Reshaping a minibinder for a THEM5-like thioesterase

The binder covers a stretch of β-sheet on an acyl-coenzyme A thioesterase, a THEM5-like protein from Boreoeutheria, along with neighbouring helices and loops. This surface mixes aliphatic and aromatic side chains with polar and charged ones.

Target sequence: MERLGFEYVIFHNDSEKKCVCLFQPGPLLEGLPGIIHGGALGTMIDTTFFTTAYNSANAVFTGTMTIKFKSPVTLGTVVWLEAQITGMEGRKVYLSCEAQSSDRTTTFAEASAIFFQMK

Starting minibinder, 85 residues: SEDQEELMLLLMVDDPEERRRRARRLRRRGVDVRAFARSVREAADLFERALRRGTRRPPARRGAPGFYYPVPVRLSPEILEDLER

In silico complex, binder last:
């Protein structure tokens, strides 16, 4: 019963302007049999981007997000998401994210985003 | 660091025996697993308090330079109880 959905923790590194999110998808996130729905991974990528942008640059509005899905994620697999600020231009904050297996041998997705600072 | 990454991954180990085995290995290397678990619990408590008040997001936290620190999150309490023993 417990751990049916989004089980995750997020860690932030101030000096590197980077977050690591560890995500273990529960059964409610199933899309195809045994595989999580791509939207669930997308939700965690967005959450990781937001946490990075908010904590490092006071950026709270998602402008764009692009996700390349590279390999399916099976239920119960621990996903290591790493997001970081790659640049800033005016109020725009550029970020990248990579979602990988915990041993880093499989890349599940690569993503980029633009967030906007409040002021 | 390898120790910080191993600590983070510890939170996602479902099997209590494997979790305890990994925690023992970290402790033998001098890693303060209990302090780590307490910091994660503090972050989770901030999230829970924000939910009770109806706040959409808890305040951002700050950590020491060059170190990863937990941000407010939702996590099953059983994992933290094991690591704090």
């Amino acid at each position: 019963m417990e751990r049916l959905g989004f089980e995750y923790v997020i860690f932030h590194n101030d000096s590197e302007k980077k977050c690591v999110c560890l995500f273990q998808p529960g059964p409610l996130l199933e899309g195809l049999p045994g595989i999580i729905h791509g939207g669930a991974l997308g939700t965690m990528i967005d959450t990781t981007f937001f946490t990075t942008a908010y904590n490092s640059a006071n950026a709270v509005f998602t402008g764009t997000m692009t996700i390349k899905f590279k390999s399916p994620v099976t239920l119960g697999t621990v996903v290591w998401l790493e997001a970081q600020i790659t640049g800033m231009e005016g109020r725009k904050v550029y970020l990248s994210c990579e979602a990988q297996s915990s041993d880093r041998t499989t890349t599940f997705a690569e993503a980029s985003a633009i967030f906007f600072q409040m002021k | 660091s390898e120790d910080q990454e191993e600590l983070m991954l510890l939170l996602m180990v479902d099997d209590p025996e494997e979790r305890r085995r990994r925690a023992r290995r970290l402790r033998r290397r001098g890693v303060d697993v209990r302090a780590f678990a307490r910091s994660v619990r503090e972050a989770a408590d901030l999230f829970e308090r924000a939910l009770r008040r109806g706040t959409r997001r808890p305040p951002a936290r700050r950590g020491a330079p060059g170190f990863y620190y937990p941000v407010p999150v939702r996590l099953s309490p059983e994992i933290l109880e094991d690591l704090e023993r």

All structures and outcomes here are computed predictions, plausible but untested by measurement. Each candidate makes substitutions in the reference, which is the best binder so far and initially the starting design.

Do Asp14Pro and Ser76Gln make a better or a worse binder?

Prediction: Neither; it stays comparable. Binder Asp14, in a loop, forms a salt bridge with target Arg3 and a hydrogen bond with target Gln24, whereas proline only grazes them. Binder Gln76 keeps the backbone hydrogen bond to target Glu7 and adds packing against Arg3, which may compensate.

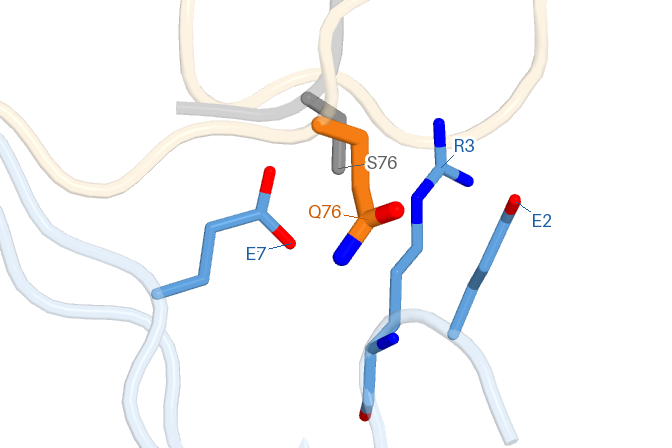
Ser76Gln near target Glu2, Arg3 and Glu7, with the old side chain gray, the new one orange and target residues blue. Only one of the repeated predictions is pictured each time, with dashes for its possible hydrogen bonds; a bond that most other predictions lack is treated as absent in the text.

Is Met8Arg with Leu9Val an upgrade over the reference?

Prediction: No, it is a large downgrade. In the reference's first helix, Met8 rests on target Phe11 and Val20, and Leu9 on target Leu22 and Trp80. The candidate cannot be placed reliably, plausibly because burying a charge in this hydrophobic patch is costly.

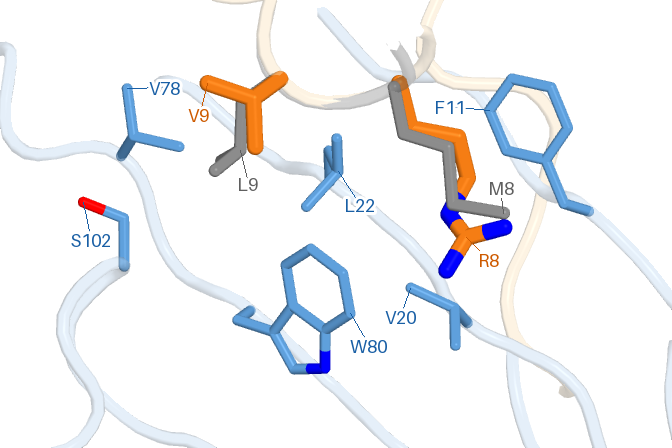
Met8Arg and Leu9Val overlaid on the reference pose, near target Phe11, Val20, Leu22 and Trp80.

Would the binder bind better or worse after Met8His and Arg57Tyr?

Prediction: Much worse, with no dependable binding arrangement. Histidine is more polar and less pliable than methionine, so it may suit target Phe11 and Val20 poorly. Replacing binder Arg57, a loop residue lying against target Phe50, could also contribute.

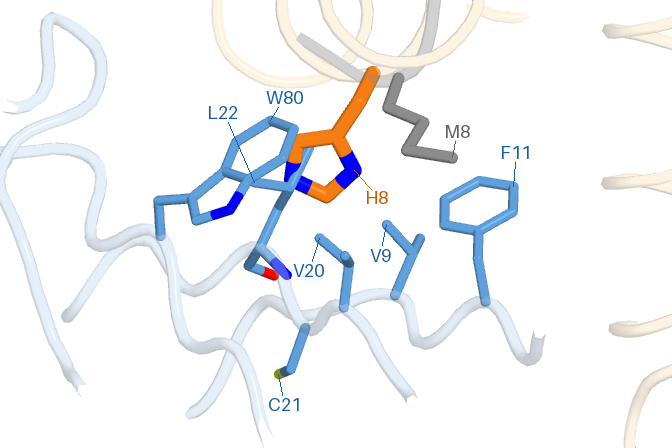
Met8His overlaid on the reference pose, near target Phe11, Val20 and Leu22.

Do Leu9Val and Ala60Arg make the association less stable?

Prediction: No, stability is about the same. The shorter valine retains target Trp80 but loses Leu22. In the binder's long loop, Arg60 packs against target Tyr54 and hydrogen-bonds to the Asn55 backbone, which alanine hardly reaches. Valine's acceptance here points to Met8Arg as the likelier cause of that pair's earlier drop.

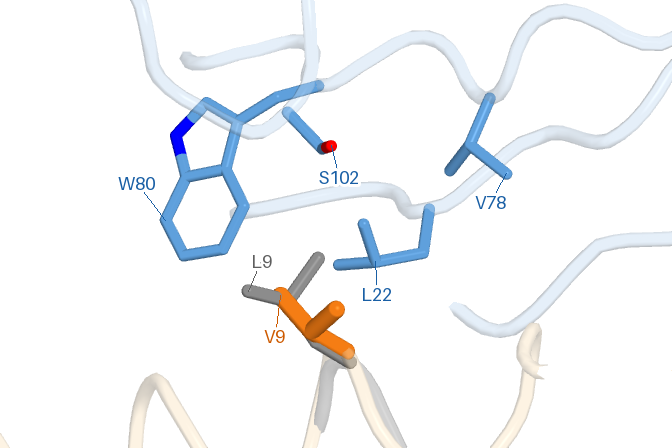
Leu9Val near target Leu22, Val78 and Trp80.

For Glu5Met with Gly66Gln, which way does binding move, if at all?

Prediction: Downward, and the binder's placement becomes uncertain. Binder Glu5, in the first helix, touches target Trp80 and forms a salt bridge with target Arg104 that methionine cannot make. Binder Gly66 hydrogen-bonds through its backbone to target Ser15, in a loop that may need glycine's flexibility. Either change could be responsible.

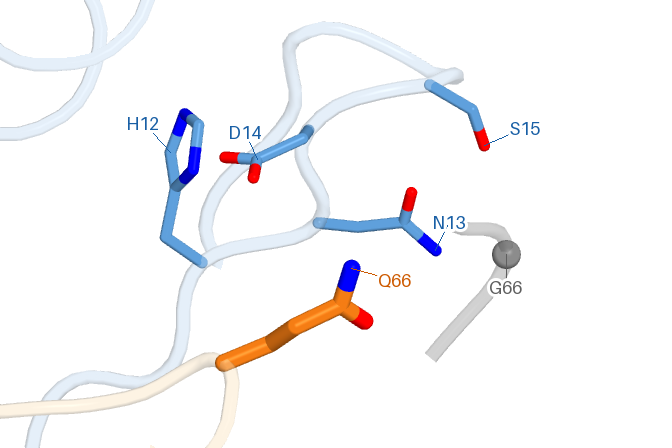
Gly66Gln overlaid on the reference pose, near target Asn13, Asp14 and Ser15.

Are Phe67Tyr and Leu75Tyr tolerated without loss of affinity?

Prediction: Yes, expected affinity is essentially unchanged. Either ring at binder loop position 67 only brushes target His12 and Asn13. Binder Tyr75, also in a loop, keeps leucine's contact with target Val9 but loses Glu7, suggesting room for a ring without any benefit.

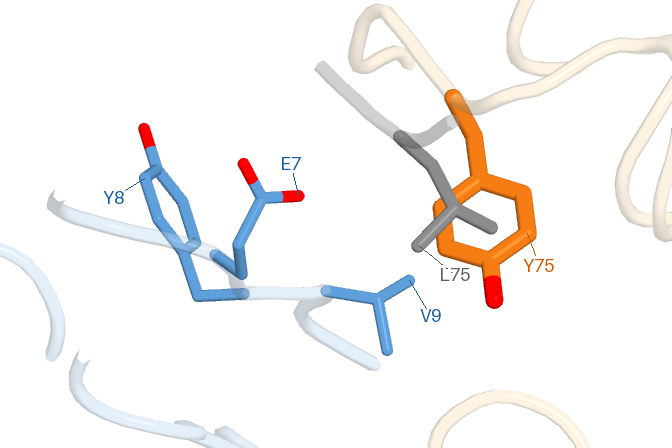
Leu75Tyr near target Glu7, Tyr8 and Val9.

Do Arg61Pro and Arg62Ile give a better or a worse binder?

Prediction: Neither; it remains comparable. These loop arginines skim target Asn55 and Asp14, respectively, and their replacements make no lasting contact, so there seems little to lose. Contacts elsewhere are both gained and lost.

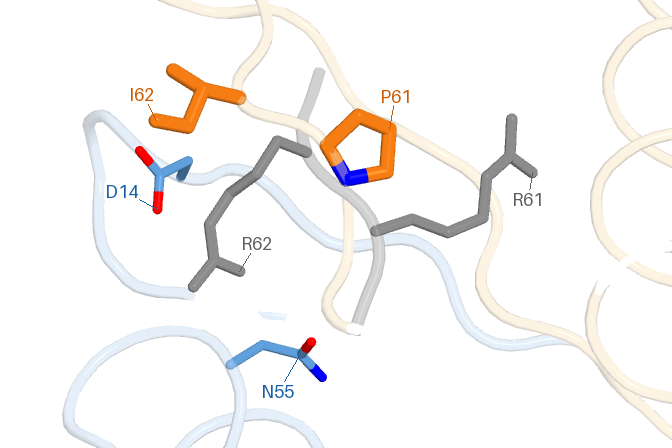
Arg61Pro and Arg62Ile with target Asp14 and Asn55.

Is Arg62Trp with Leu75Glu an upgrade for binding?

Prediction: No, it is a downgrade, with no trustworthy pose. Glutamate would put a negative charge where leucine meets target Glu7 and hydrophobic Val9. Repulsion is a reasonable explanation, although the bulky tryptophan at peripheral binder position 62 cannot be excluded.

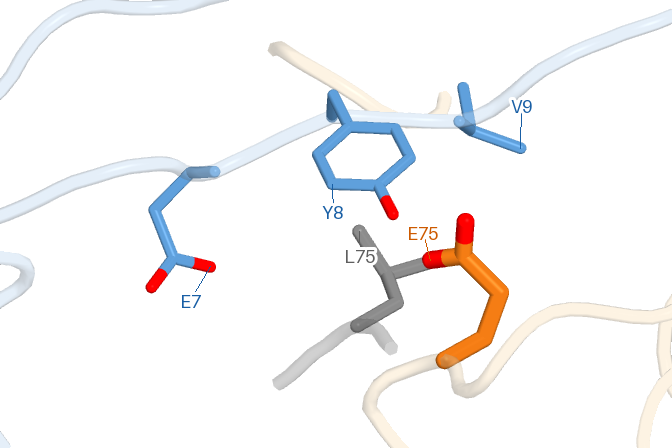
Leu75Glu near target Glu7, Tyr8 and Val9.

Would binding be better or worse after Leu9Ile and Ala60Pro?

Prediction: Neither, it should be similar. Like valine, binder Ile9 holds target Trp80 and lets go of Leu22. Binder Met8 picks up that contact and Pro60 settles against target Tyr54, perhaps offsetting the loss.

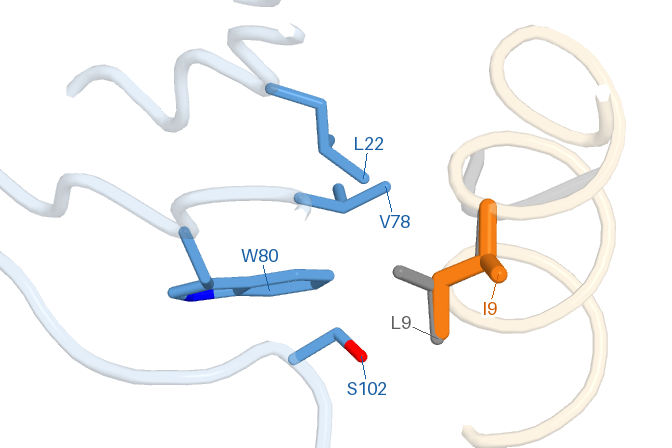
Leu9Ile near target Leu22, Val78 and Trp80.

Do Val40Ile and Phe67Leu make the complex less stable?

Prediction: No, stability hardly changes. In the binder's third helix, isoleucine meets target Phe11 as valine does, preserving the hydrophobic pairing. Binder Leu67 remains at the fringe of target His12 and Asn13.

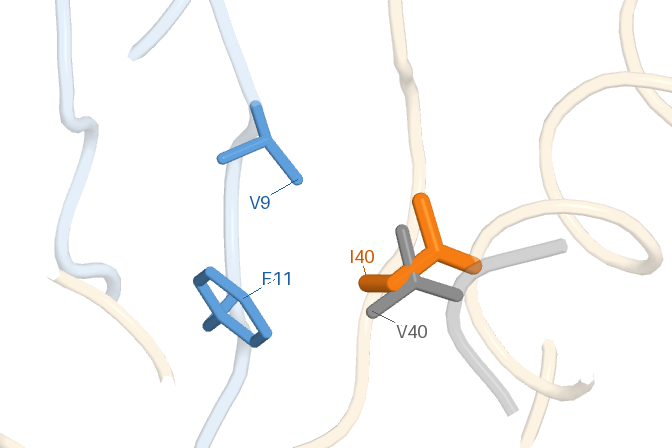
Val40Ile near target Val9 and Phe11.

For Leu11Phe with Gly66Arg, what is the direction of any change in binding?

Prediction: Downward, leaving the bound arrangement unresolved. Binder Leu11, in the first helix, fits against target Val9 and Phe11, where a rigid ring may crowd. Both candidates replacing binder Gly66 fare worse, which suggests that glycine matters, though neither isolates it.

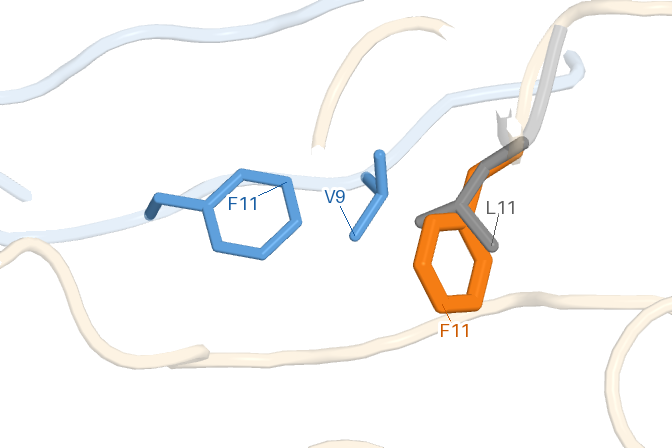
Leu11Phe near target Val9 and Phe11.

Can the binder take Arg57Asn and Phe67Ile without losing affinity?

Prediction: Yes, modelled affinity holds about level. Binder Asn57 gives up arginine's packing against target Phe50 and only grazes Tyr54, while binder Ile67 stays marginal. New backbone pairing between binder Arg74 and target Tyr8 may make up the difference.

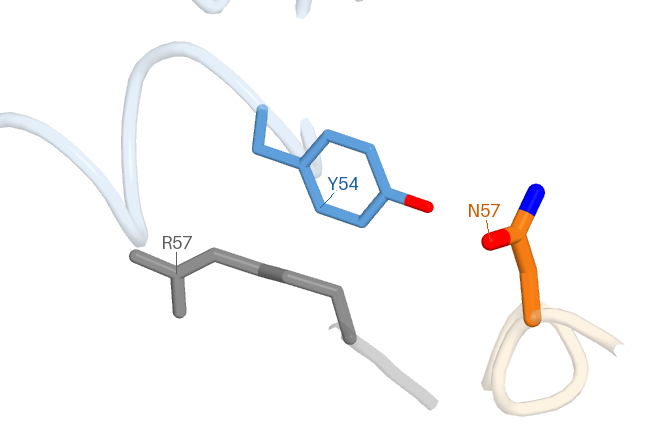
Arg57Asn near target Tyr54, with the old binder overlaid on the new pose.

Do Leu11Ala and Asp14Leu turn this into a better or a worse binder?

Prediction: A worse binder, lacking a well-defined pose. Alanine is probably too short to cover target Val9 and Phe11, and leucine cannot reproduce aspartate's polar links to target Arg3 and Gln24. Since proline is tolerated at binder position 14, suspicion falls more on Leu11Ala.

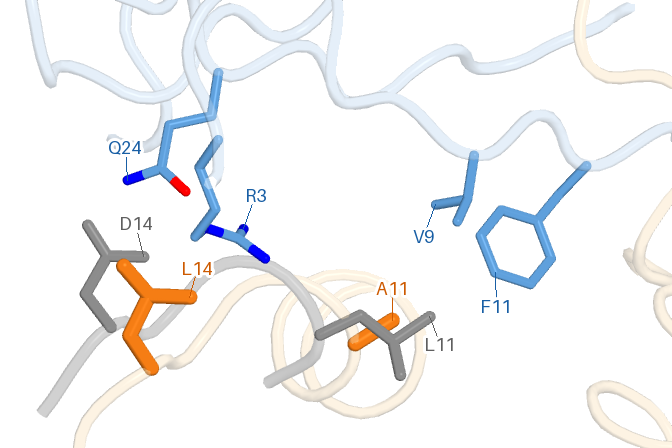
Asp14Leu and Leu11Ala near target Arg3, Val9, Phe11 and Gln24.

Is Asp14Arg with Leu75Ile an upgrade over the reference?

Prediction: Yes, it is an upgrade, and both substitutions enter the new reference. Binder Arg14 trades the salt bridge with target Arg3 for one with Glu7, and it packs against target Gln24 and hydrogen-bonds to its backbone. These gains may outweigh the like charge of nearby Arg3. Binder Ile75 keeps target Glu7 but loses Val9, while binder Met12 and Pro72 gain backbone hydrogen bonds to target Gln24 and Ile10, respectively. The credit belongs to the pair.

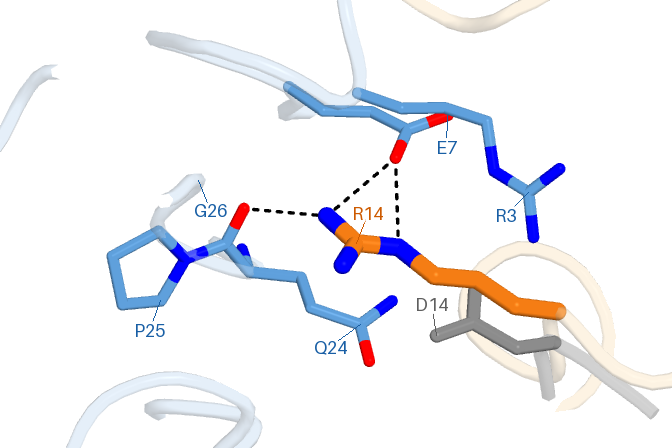
Asp14Arg near target Arg3, Glu7 and Gln24.

Would the binder bind better or worse after Leu9Met and Arg62Glu?

Prediction: Worse, apparently. Binder Met9 adds target Val78 and Ser102 to leucine's contacts, and binder position 62 stays free of the target. Elsewhere, binder Gly66 loses a hydrogen bond to target Asn13, and binder Pro72 leaves target Thr51. Contacts at the substituted sites do not explain the decline.

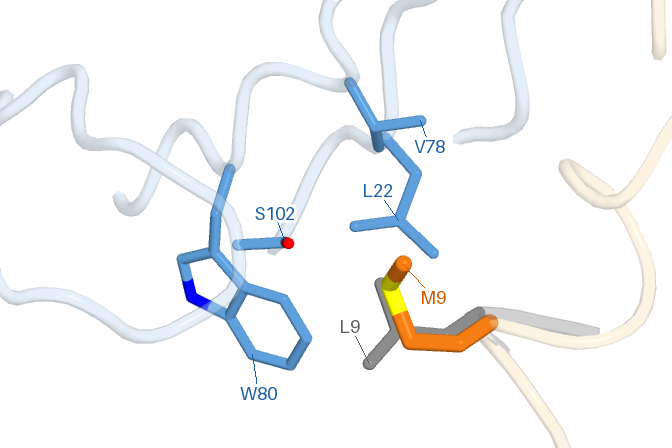
Leu9Met near target Leu22, Val78, Trp80 and Ser102.

Do Arg14Ser and Val73Tyr make the association less stable?

Prediction: Yes, it becomes less stable. Serine forfeits arginine's links to target Glu7 and Gln24. On the binder's strand, Tyr73 still touches target Val9, but neighbouring Pro72 loses its backbone pairing and packing with target Ile10. Either disturbance could account for the result.

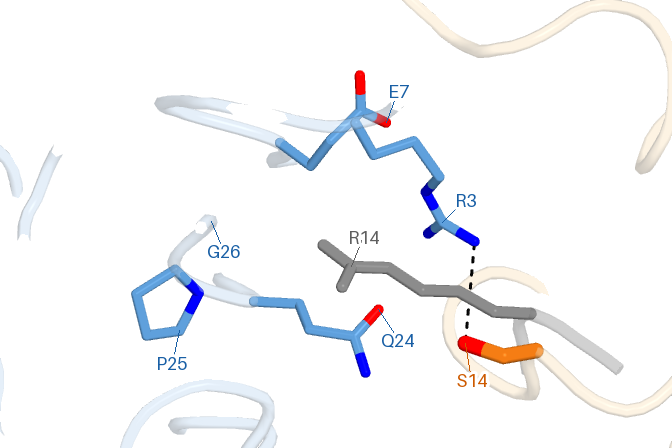
Arg14Ser near target Arg3, Glu7 and Gln24.

For Phe67Lys with Ile75Leu, which way does binding shift, if at all?

Prediction: There is no clear shift. Binder Lys67 scarcely reaches target His12 and Asn13, and binder Leu75 meets target Glu7 as isoleucine does. Restoring leucine seems to cost little, suggesting that Asp14Arg drives the earlier gain. The reference keeps Phe67 and Ile75.

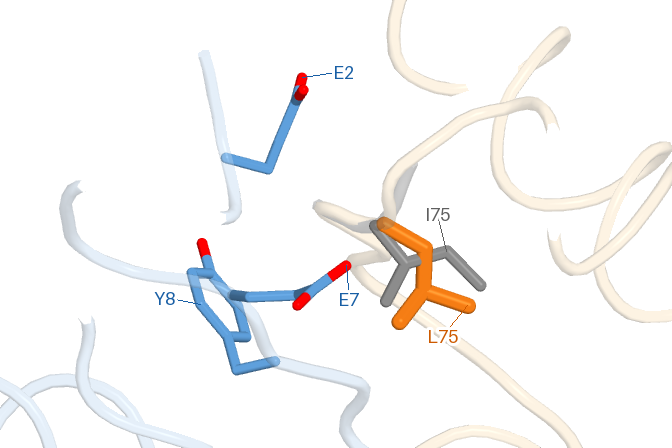
Ile75Leu near target Glu2, Glu7 and Tyr8.

Are Phe67Glu and Pro72Leu tolerated without loss of affinity?

Prediction: Yes, and computed affinity improves greatly, so both are kept. On the binder's strand, Leu72 retains packing and backbone pairing with target Ile10 and exchanges target Thr51 for Tyr8. Leucine generally suits a β-strand better than proline, which lacks a backbone NH. Binder Glu67 remains peripheral, but its neighbour Tyr68 gains a hydrogen bond to target Glu16. The neutral results with other residues at position 67 make Pro72Leu the likelier cause, although glutamate, the only acid tried there, may contribute.

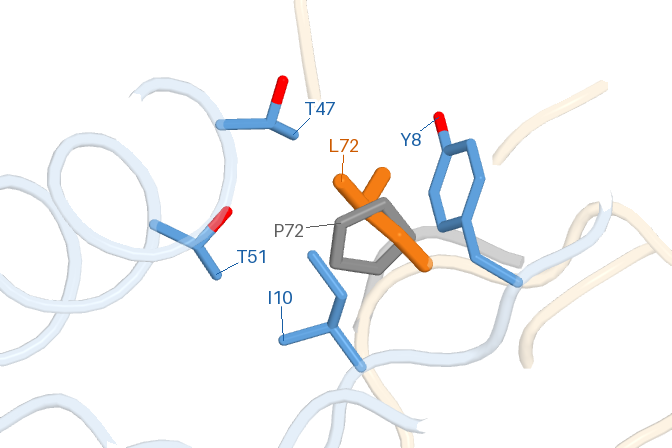
Pro72Leu near target Tyr8, Ile10, Thr47 and Thr51.

This candidate is the best overall. It carries Asp14Arg, Phe67Glu, Pro72Leu and Leu75Ile, has a confidently modelled interface, and is predicted to bind far better than the starting design.

Final sequence: SEDQEELMLLLMVRDPEERRRRARRLRRRGVDVRAFARSVREAADLFERALRRGTRRPPARRGAPGEYYPVLVRISPEILEDLER

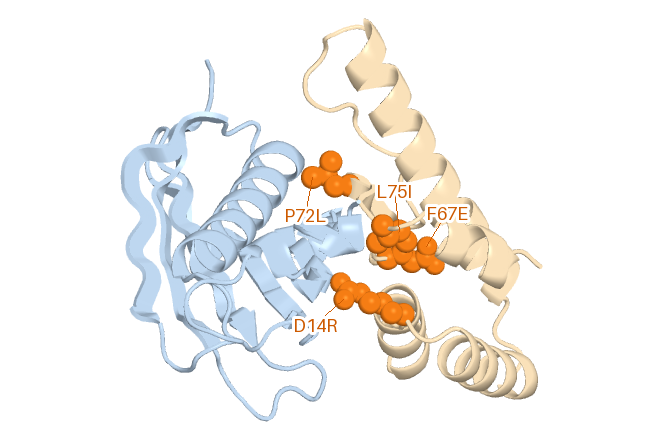
The final complex, with the target pale blue, the binder pale orange and side chains that differ from the start as orange spheres.

The predictions favor a binder that lays a hydrophobic helix face across target Val9, Phe11, Leu22 and Trp80. Binder Met8, Leu9, Leu11 and Met12 supply that face, supported by Phe36, while Glu5 pairs with target Arg104. Binder position 9 also accepts valine or isoleucine. At position 14, a long, positive side chain that reaches target Glu7 and Gln24 appears best.

They also favor a binder strand, from Tyr69 to Arg74, whose backbone pairs with target His12, Ile10 and Tyr8. The preferred design has leucine at 72, with Gly66 and Tyr68 leading into the strand and a hydrophobic residue at 75 following it. Binder positions 60 and 67 are permissive. The choices to avoid, each inferred from paired substitutions, are chiefly charged or polar residues at binder position 8, followed by a much smaller or bulkier residue at 11, an acid at 75, and replacement of Gly66.